Researcher: The target is a DUF1830 domain-containing protein from Cyanophyceae: MAQMSAALFDERFEQILCGYVNTTRQVQILRIANPISSWFERVIFPGQRILFFALPITYLEIYSSEIPSTVLMDKILCDRLRINS

The starting design is a 94-residue minibinder: EIEDFPEYDLDEEEVLEAIEEIEDEMEELEEGSPEWLELQDDLNALGNYYVYYLRGLRNLRIIREYNRENPEAARENLRRARRVMERIRRRRRQ

Modelled complex:
């Protein structure tokens, strides 16, 4: 994945490698609202790093695991999470 | 169907210890390697089990909705969590 050339593809419609780190002290639940495929969900502990593939035009949704319900904490464009190496 | 799984009642302390052990293993691997990615999936299965079954299901409406729409994925998470715990217990027997 590290040397994929954009010259052969429309980069906006090809998945990219993304990284995320839970820098909080709370367990988080991550989702991706992907218009082409339905669902990505991960449970991420404090300090945990993950790698995932996503379309650059989609958003990573970050939910807290607070009682009594989860709360949407942030929504990050996946293109901003791109890993270049 | 998923609401009542007494046969999948993994011990909280063991699960949290396993999560820590897997994170330590991942630090010794190249990030993004096949082995690292397999451990990431293992960690996700344990994390899912921790949230749903150990911390309480009734407080996680959004995840319950996911499981209702993806029941096979939910069952696979439980199966994977059990396999991971069995692997770790076997390793500790030395």
């Amino acid at each position: 994945m590290a040397q994929m050339s954009a010259a052969l593809f429309d980069e906006r419609f090809e998945q990219i490698l993304c990284g995320y780190v839970n820098t909080t002290r709370q367990v988080q639940i991550l989702r991706i609202a992907n218009p082409i495929s339905s669902w990505f969900e991960r449970v991420i502990f404090p300090g945990q790093r993950i790698l995932f593939f996503a379309l650059p035009i989609t958003y990573l949704e970050i939910y807290s695991s607070e009682i009594p319900s989860t709360v949407l904490m942030d929504k990050i464009l996946c293109d901003r999470l791109r890993i270049n190496s | 169907e998923i609401e009542d799984f007494p046969e999948y009642d993994l011990d909280e302390e063991e699960v949290l210890e396993a999560i820590e052990e897997i994170e330590d293993e991942m630090e010794e691997l190249e990030e993004g390697s096949p082995e690292w990615l397999e451990l990431q999936d293992d960690l996700n299965a344990l994390g899912n089990y921790y949230v749903y079954y150990l911390r309480g299901l009734r407080n996680l409406r959004i995840i319950r909705e996911y499981n209702r729409e993806n029941p096979e994925a939910a069952r696979e998470n439980l199966r994977r969590a059990r396999r991971v715990m069995e692997r770790i217990r076997r390793r500790r027997r030395q």

Where do they meet?

Modeller: Every structure and binding effect here is computed, not measured. The binder's helices lie across the target's strands and loops. In helix 2, binder Q40 and N44 hydrogen-bond to the backbone of target L51 and V43, respectively, while binder W36 rests on target I50 and L51. Binder I19 and Y50 meet target F45, and helix 3 reaches target I29, R31, W39 and E41.

Researcher: How does I to T at binder position 62 look for binding?

Modeller: Unremarkable, with predicted binding about unchanged. In helix 3, I62 lies against target R31, Y63 and T70, whereas the smaller, polar threonine only grazes target R31 and E41. That packing seems dispensable here. The starting design remains the running best.

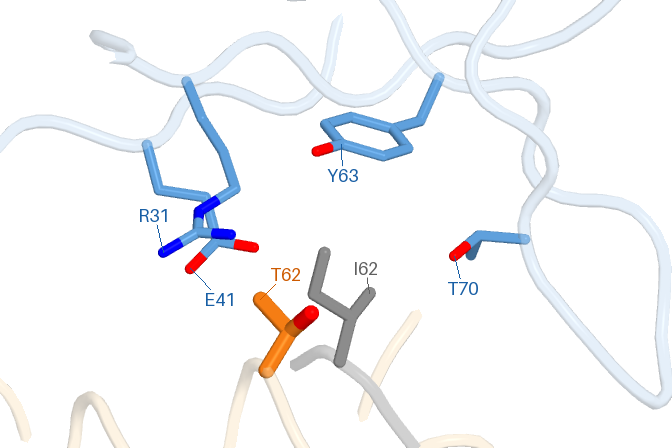
I to T at position 62 near target R31, E41, Y63 and T70, with the old side chain gray, the new orange and target residues blue. Dashes in these pictures mark polar contacts in a single prediction; only those that persist from model to model count as bonds in the text.

Researcher: Which way does affinity shift with L to Y at position 43, N to E at 48 and E to T at 69?

Modeller: Downward; predicted affinity drops sharply. Binder L43 sat against target Q48, while binder N48 and E69 brushed target V43 and W39. The variant has no reliable docked position, so no single edit can be blamed.

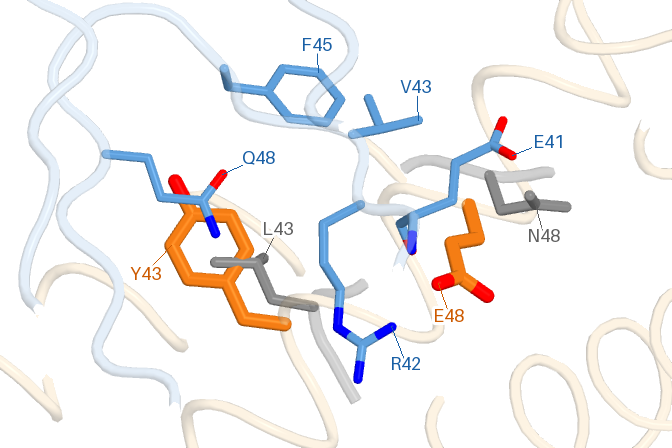
L to Y at position 43 and N to E at 48, near target E41, V43 and Q48.

Researcher: Might N to D at position 44, R to Q at 58 and E to L at 69 weaken binding?

Modeller: Yes, much poorer binding is expected. Binder N44 lay against target R42 and bonded to the V43 backbone; the other two had little or no contact. Aspartate lacks asparagine's hydrogen-bond donor, which could matter, but the variant's placement is too uncertain to tell.

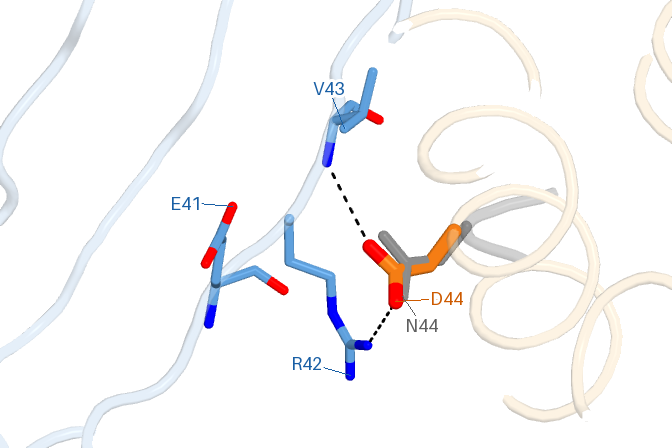
N to D at position 44, near target E41, R42 and V43.

Researcher: How do E to A at position 23, Y to A at 50 and Y to H at 66 look?

Modeller: Poor; modelled binding deteriorates greatly. Binder Y50 covered target F45, binder Y66 met target W39 and E41, and binder E23 made only glancing contact. Shrinking both tyrosines may remove useful surface, though no dependable complex emerges to confirm it.

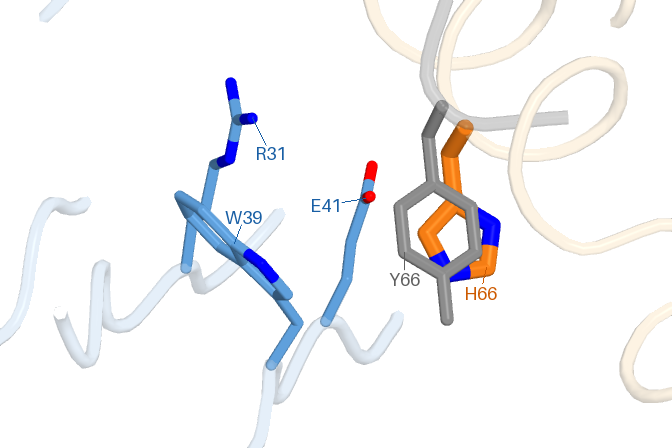
Y to H at position 66, near target R31, W39 and E41.

Researcher: Predict the affinity shift for E to Y at position 23, E to Q at 31 and G to I at 47.

Modeller: Downward; a large drop is predicted. Binder loop residue E31 leaned on target L51, and binder E23 and G47 both skimmed target F45. A branched side chain at 47 might crowd target V43 and F45, but the new contacts are unresolved.

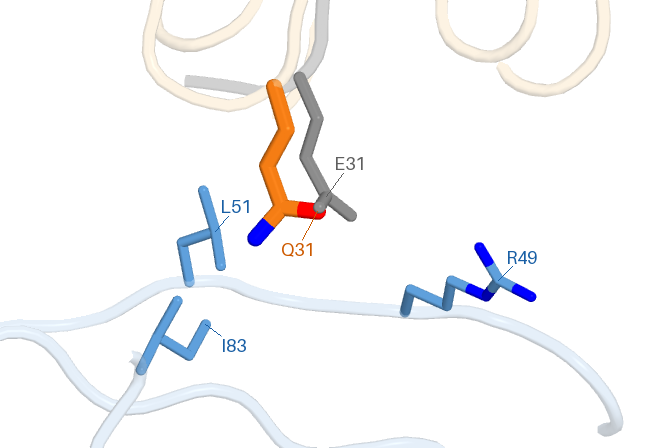
E to Q at position 31, overlaid on the earlier pose near target R49, L51 and I83.

Researcher: Might the variant with N to D at position 44, G to W at 47 and N to W at 48 bind more poorly?

Modeller: Yes, far poorer binding is expected. All three original residues in helix 2 touched target V43, two only lightly. The variant finds no convincing fit, perhaps because it loses the N44 amide while adding two bulky rings nearby.

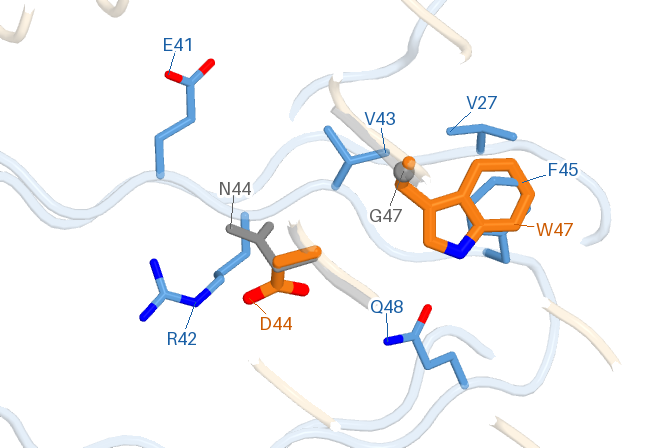
N to D at position 44 and G to W at 47, overlaid on the earlier pose near target R42, V43 and F45.

Researcher: What is the outlook for L to R at position 16, E to H at 23 and V to L at 51?

Modeller: Poor; computed binding deteriorates. Binder L16 and E23 in helix 1 grazed target F45, and binder V51 sat on target V43. Added charge or altered shape may disturb this nonpolar patch, but without a trustworthy pose the cause stays open.

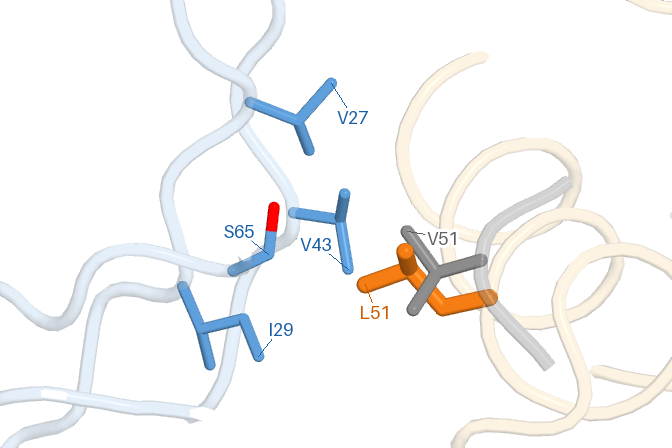
V to L at position 51, near target V27, I29 and V43.

Researcher: Where does affinity go with Q to W at position 40, L to N at 43 and N to F at 59?

Modeller: Steeply downward, by prediction. Binder Q40 lay on target I50 and bonded to the L51 backbone, binder L43 met target Q48, and binder N59 had no lasting contact. Replacing the amide at 40 and the nonpolar side chain at 43 could loosen helix 2, though the variant cannot be placed reliably.

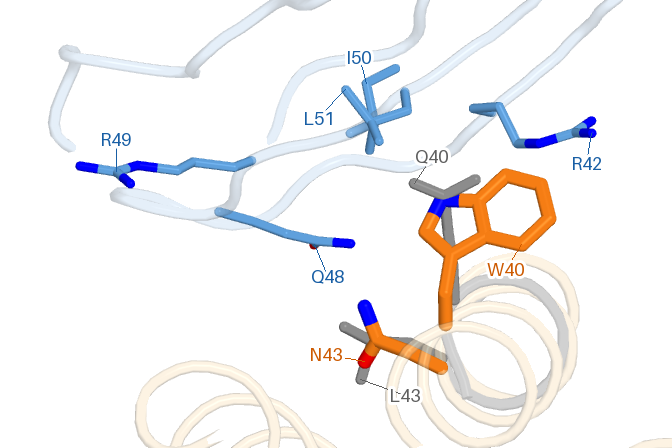
Q to W at position 40 and L to N at 43, overlaid on the earlier pose near target Q48, I50 and L51.

Researcher: Might Y to R at position 66 weaken binding?

Modeller: No; it is predicted to bind better. Like tyrosine, arginine in helix 3 lies against target W39 and E41, but its positive tip adds a salt bridge to E41. That plausibly outweighs binder W36 losing contact with target I50. This variant becomes the running best.

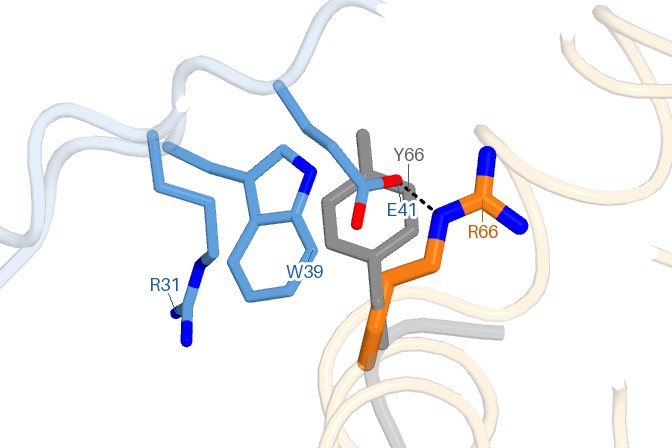
Y to R at position 66, near target R31, W39 and E41.

Researcher: On that background, how do M to Q at position 26, L to T at 60 and N to H at 70 look?

Modeller: Promising: predicted binding improves greatly. In the binder's loops, H70 settles against target W39, which asparagine only brushed, and T60 gives up leucine's contact with target S69. Position 26 has no steady contact either way. Binder W36 regains target I50, and binder V51 reaches target I29. Ring-to-ring contact at 70 may help, but no edit is isolated. All three join the running best.

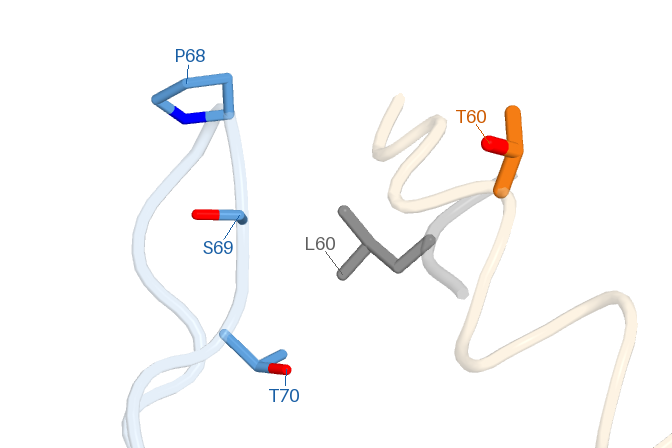
L to T at position 60, near target P68, S69 and T70.

Researcher: Predict the shift for I to V at position 19, Y to L at 50 and Y to L at 52.

Modeller: Neither direction; modelled affinity is similar. Binder V19 keeps contact with target F45, which binder L50 now only skims. Binder positions 52 and 48 lose hydrogen bonds to target E41. New packing by binder T60 and R66 on target S69 and E41 may compensate. The edits are not kept.

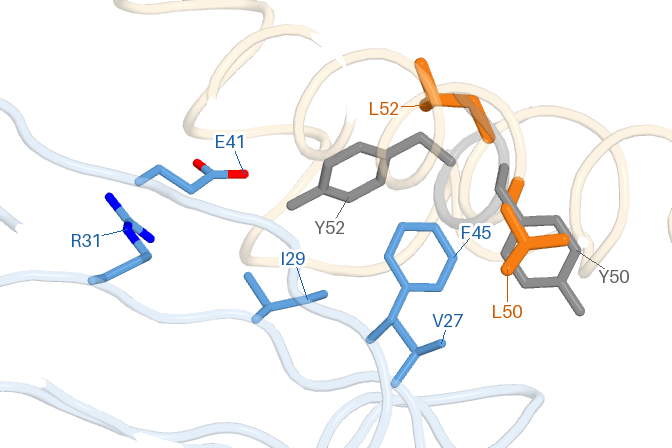
Y to L at positions 50 and 52, near target V27, E41 and F45.

Researcher: Might I to V at position 19, E to M at 23 and I to G at 63 give poorer binding?

Modeller: No; better binding is expected. In helix 1, M23 lies against target Q48, which glutamate hardly reached, and V19 stays on target F45. Binder position 63 has no steady contact before or after. Binder Y50 and L57 gain target V27 and T70, while binder L16 leaves F45. Flexible, uncharged methionine may suit this spot, though its share is unknown. This is the new running best.

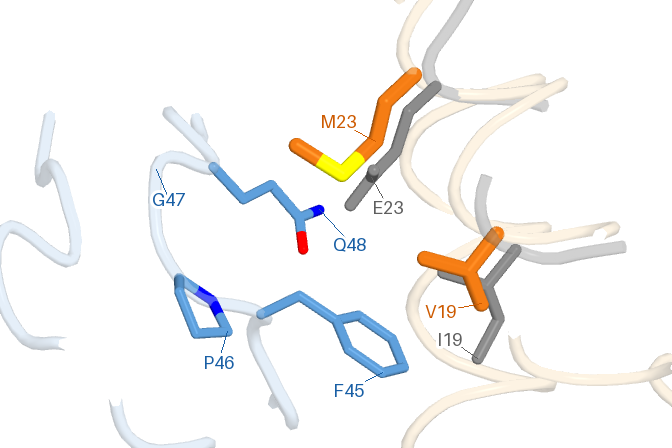
E to M at position 23 and I to V at 19, near target F45 and Q48.

Researcher: How does H to S at position 70 look?

Modeller: Unremarkable; predicted binding holds level. Serine still meets target W39, so a ring appears unnecessary. Binder R66 loses its salt bridge and binder Y52 its bond to target R31, perhaps offset by binder I62 and E69 settling on target I29 and W39. The running best keeps H70.

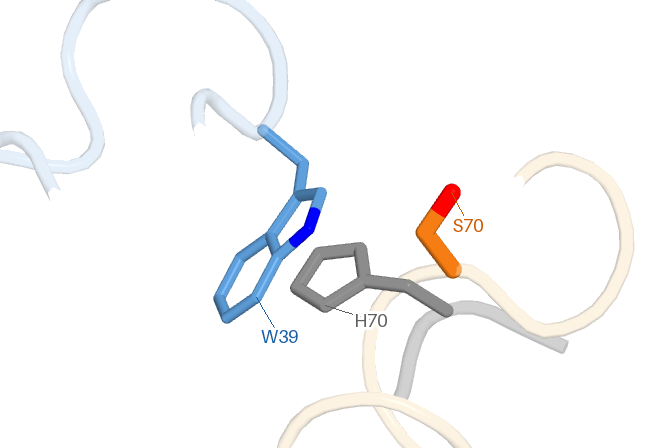
H to S at position 70, beside target W39.

Researcher: Which way does affinity move with V to I at position 19, G to N at 47 and H to S at 70?

Modeller: Neither way; it is predicted to stay similar. Binder I19 and S70 retain target F45 and W39. Binder N47 fits against target V43 and F45, hydrogen-bonding to the V43 backbone and to target Q48. The contacts don't explain the lack of gain, although burying an amide costs it bonds to water. The running best stands.

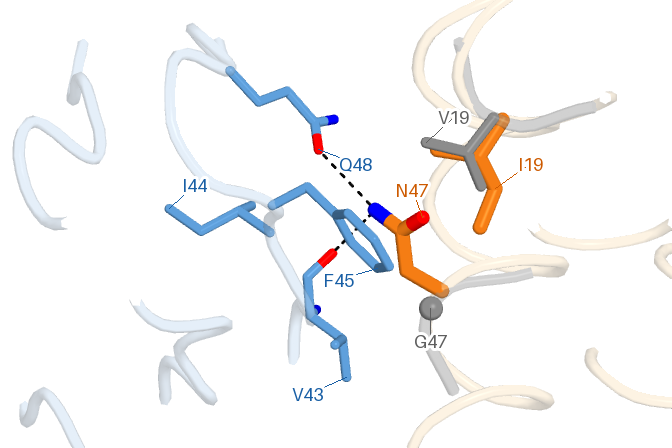
G to N at position 47 and V to I at 19, near target V43, F45 and Q48.

Researcher: Might N to D at position 48, L to A at 57 and E to N at 65 weaken binding?

Modeller: No; similar binding is expected. Binder D48 puts a negative charge beside target E41, where asparagine made a hydrogen bond. Binder A57 loses leucine's packing on target S65, I67 and T70, and binder N65 trades a salt bridge with target R31 for a hydrogen bond. These apparent losses leave the level result unexplained, and nothing carries forward.

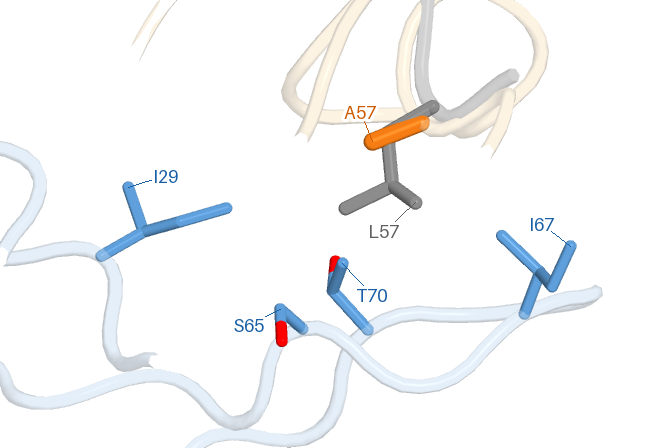
L to A at position 57, near target S65, I67 and T70.

Researcher: How do Q to Y at position 40, L to F at 46 and L to V at 57 look?

Modeller: Poor; predicted binding falls sharply. Binder Y40 retains target I50 and the bond to the L51 backbone, binder F46 presses on target F45, and binder V57 only grazes leucine's former partners. Binder E31 loses target R49 and L51, and binder W36 loses target I50. Since alanine was tolerated at 57, the added rings may be shifting the binder. The edits are dropped.

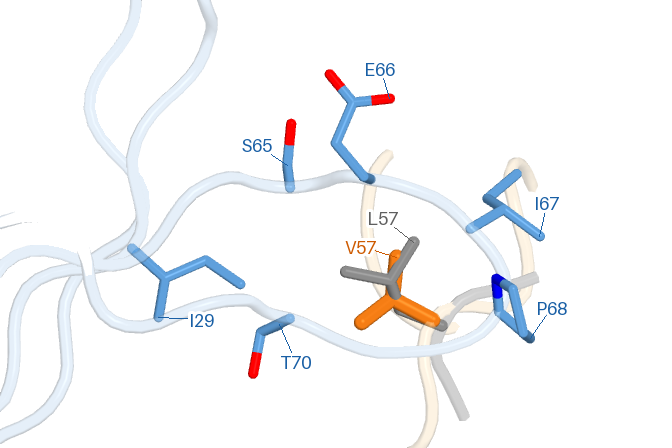
L to V at position 57, near target I29, S65, I67 and T70.

Researcher: Predict the shift for Q to N at position 40, R to G at 55 and H to I at 70.

Modeller: Neither direction; computed affinity is about unchanged. The shorter binder N40 bonds to target Q48 instead of the L51 backbone. Binder G55 still grazes target I67, and binder I70 retains target W39. New packing, including binder W36 on target R49, may compensate at that strand. The running best stays.

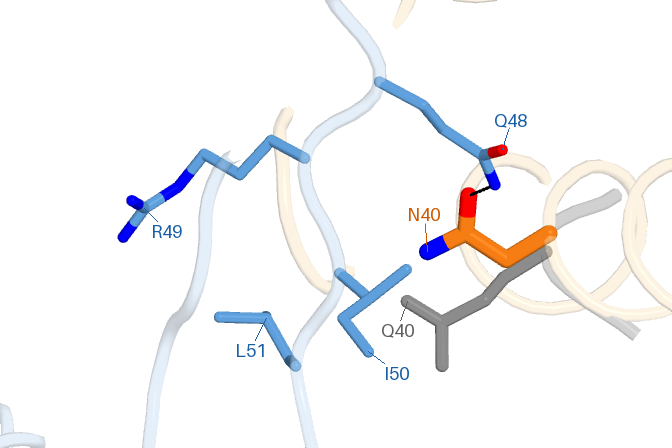
Q to N at position 40, near target Q48, I50 and L51.

Researcher: Which design is best overall?

Modeller: The one carrying V19, M23, Q26, T60, G63, R66 and H70, with a confidently modelled interface and far better predicted binding than the start: EIEDFPEYDLDEEEVLEAVEEIMDEQEELEEGSPEWLELQDDLNALGNYYVYYLRGLRNTRIGRERNREHPEAARENLRRARRVMERIRRRRRQ

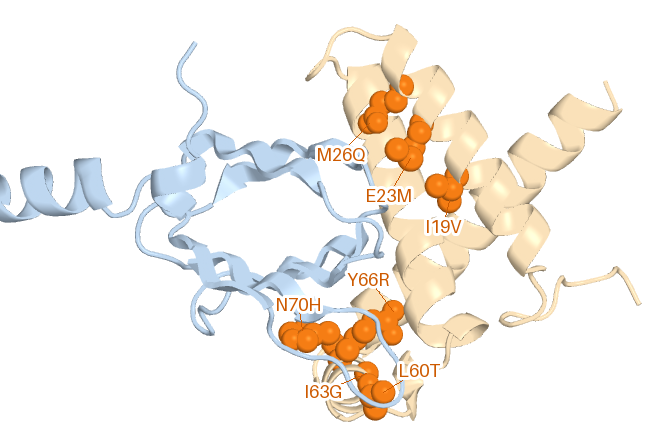
The final complex, target pale blue and binder pale orange, with side chains that differ from the start as orange spheres.

Researcher: What does this target want from a binder?

Modeller: The predictions favor a helix mixing nonpolar packing with amides that reach the target's backbone: binder W36 on target I50 and L51, binder L43 on target Q48, binder V51 on target V27, I29 and V43, and binder Q40 and N44 supplying hydrogen bonds.

They also favor arginine at binder position 66, opposite target E41, the only gain traced to a single edit. Binder M23 on target Q48 and binder H70 on target W39 belong to improved combinations, though serine or isoleucine also serves at 70. Valine or isoleucine at 19 covers target F45. Binder positions 48, 52, 57, 62 and 65 make contacts but tolerate some change.

The predictions argue against aspartate at binder position 44, aromatics at 40, bulky nonpolar residues at 47 and replacing L43. Each appears only alongside other edits, so these are cautions rather than isolated effects.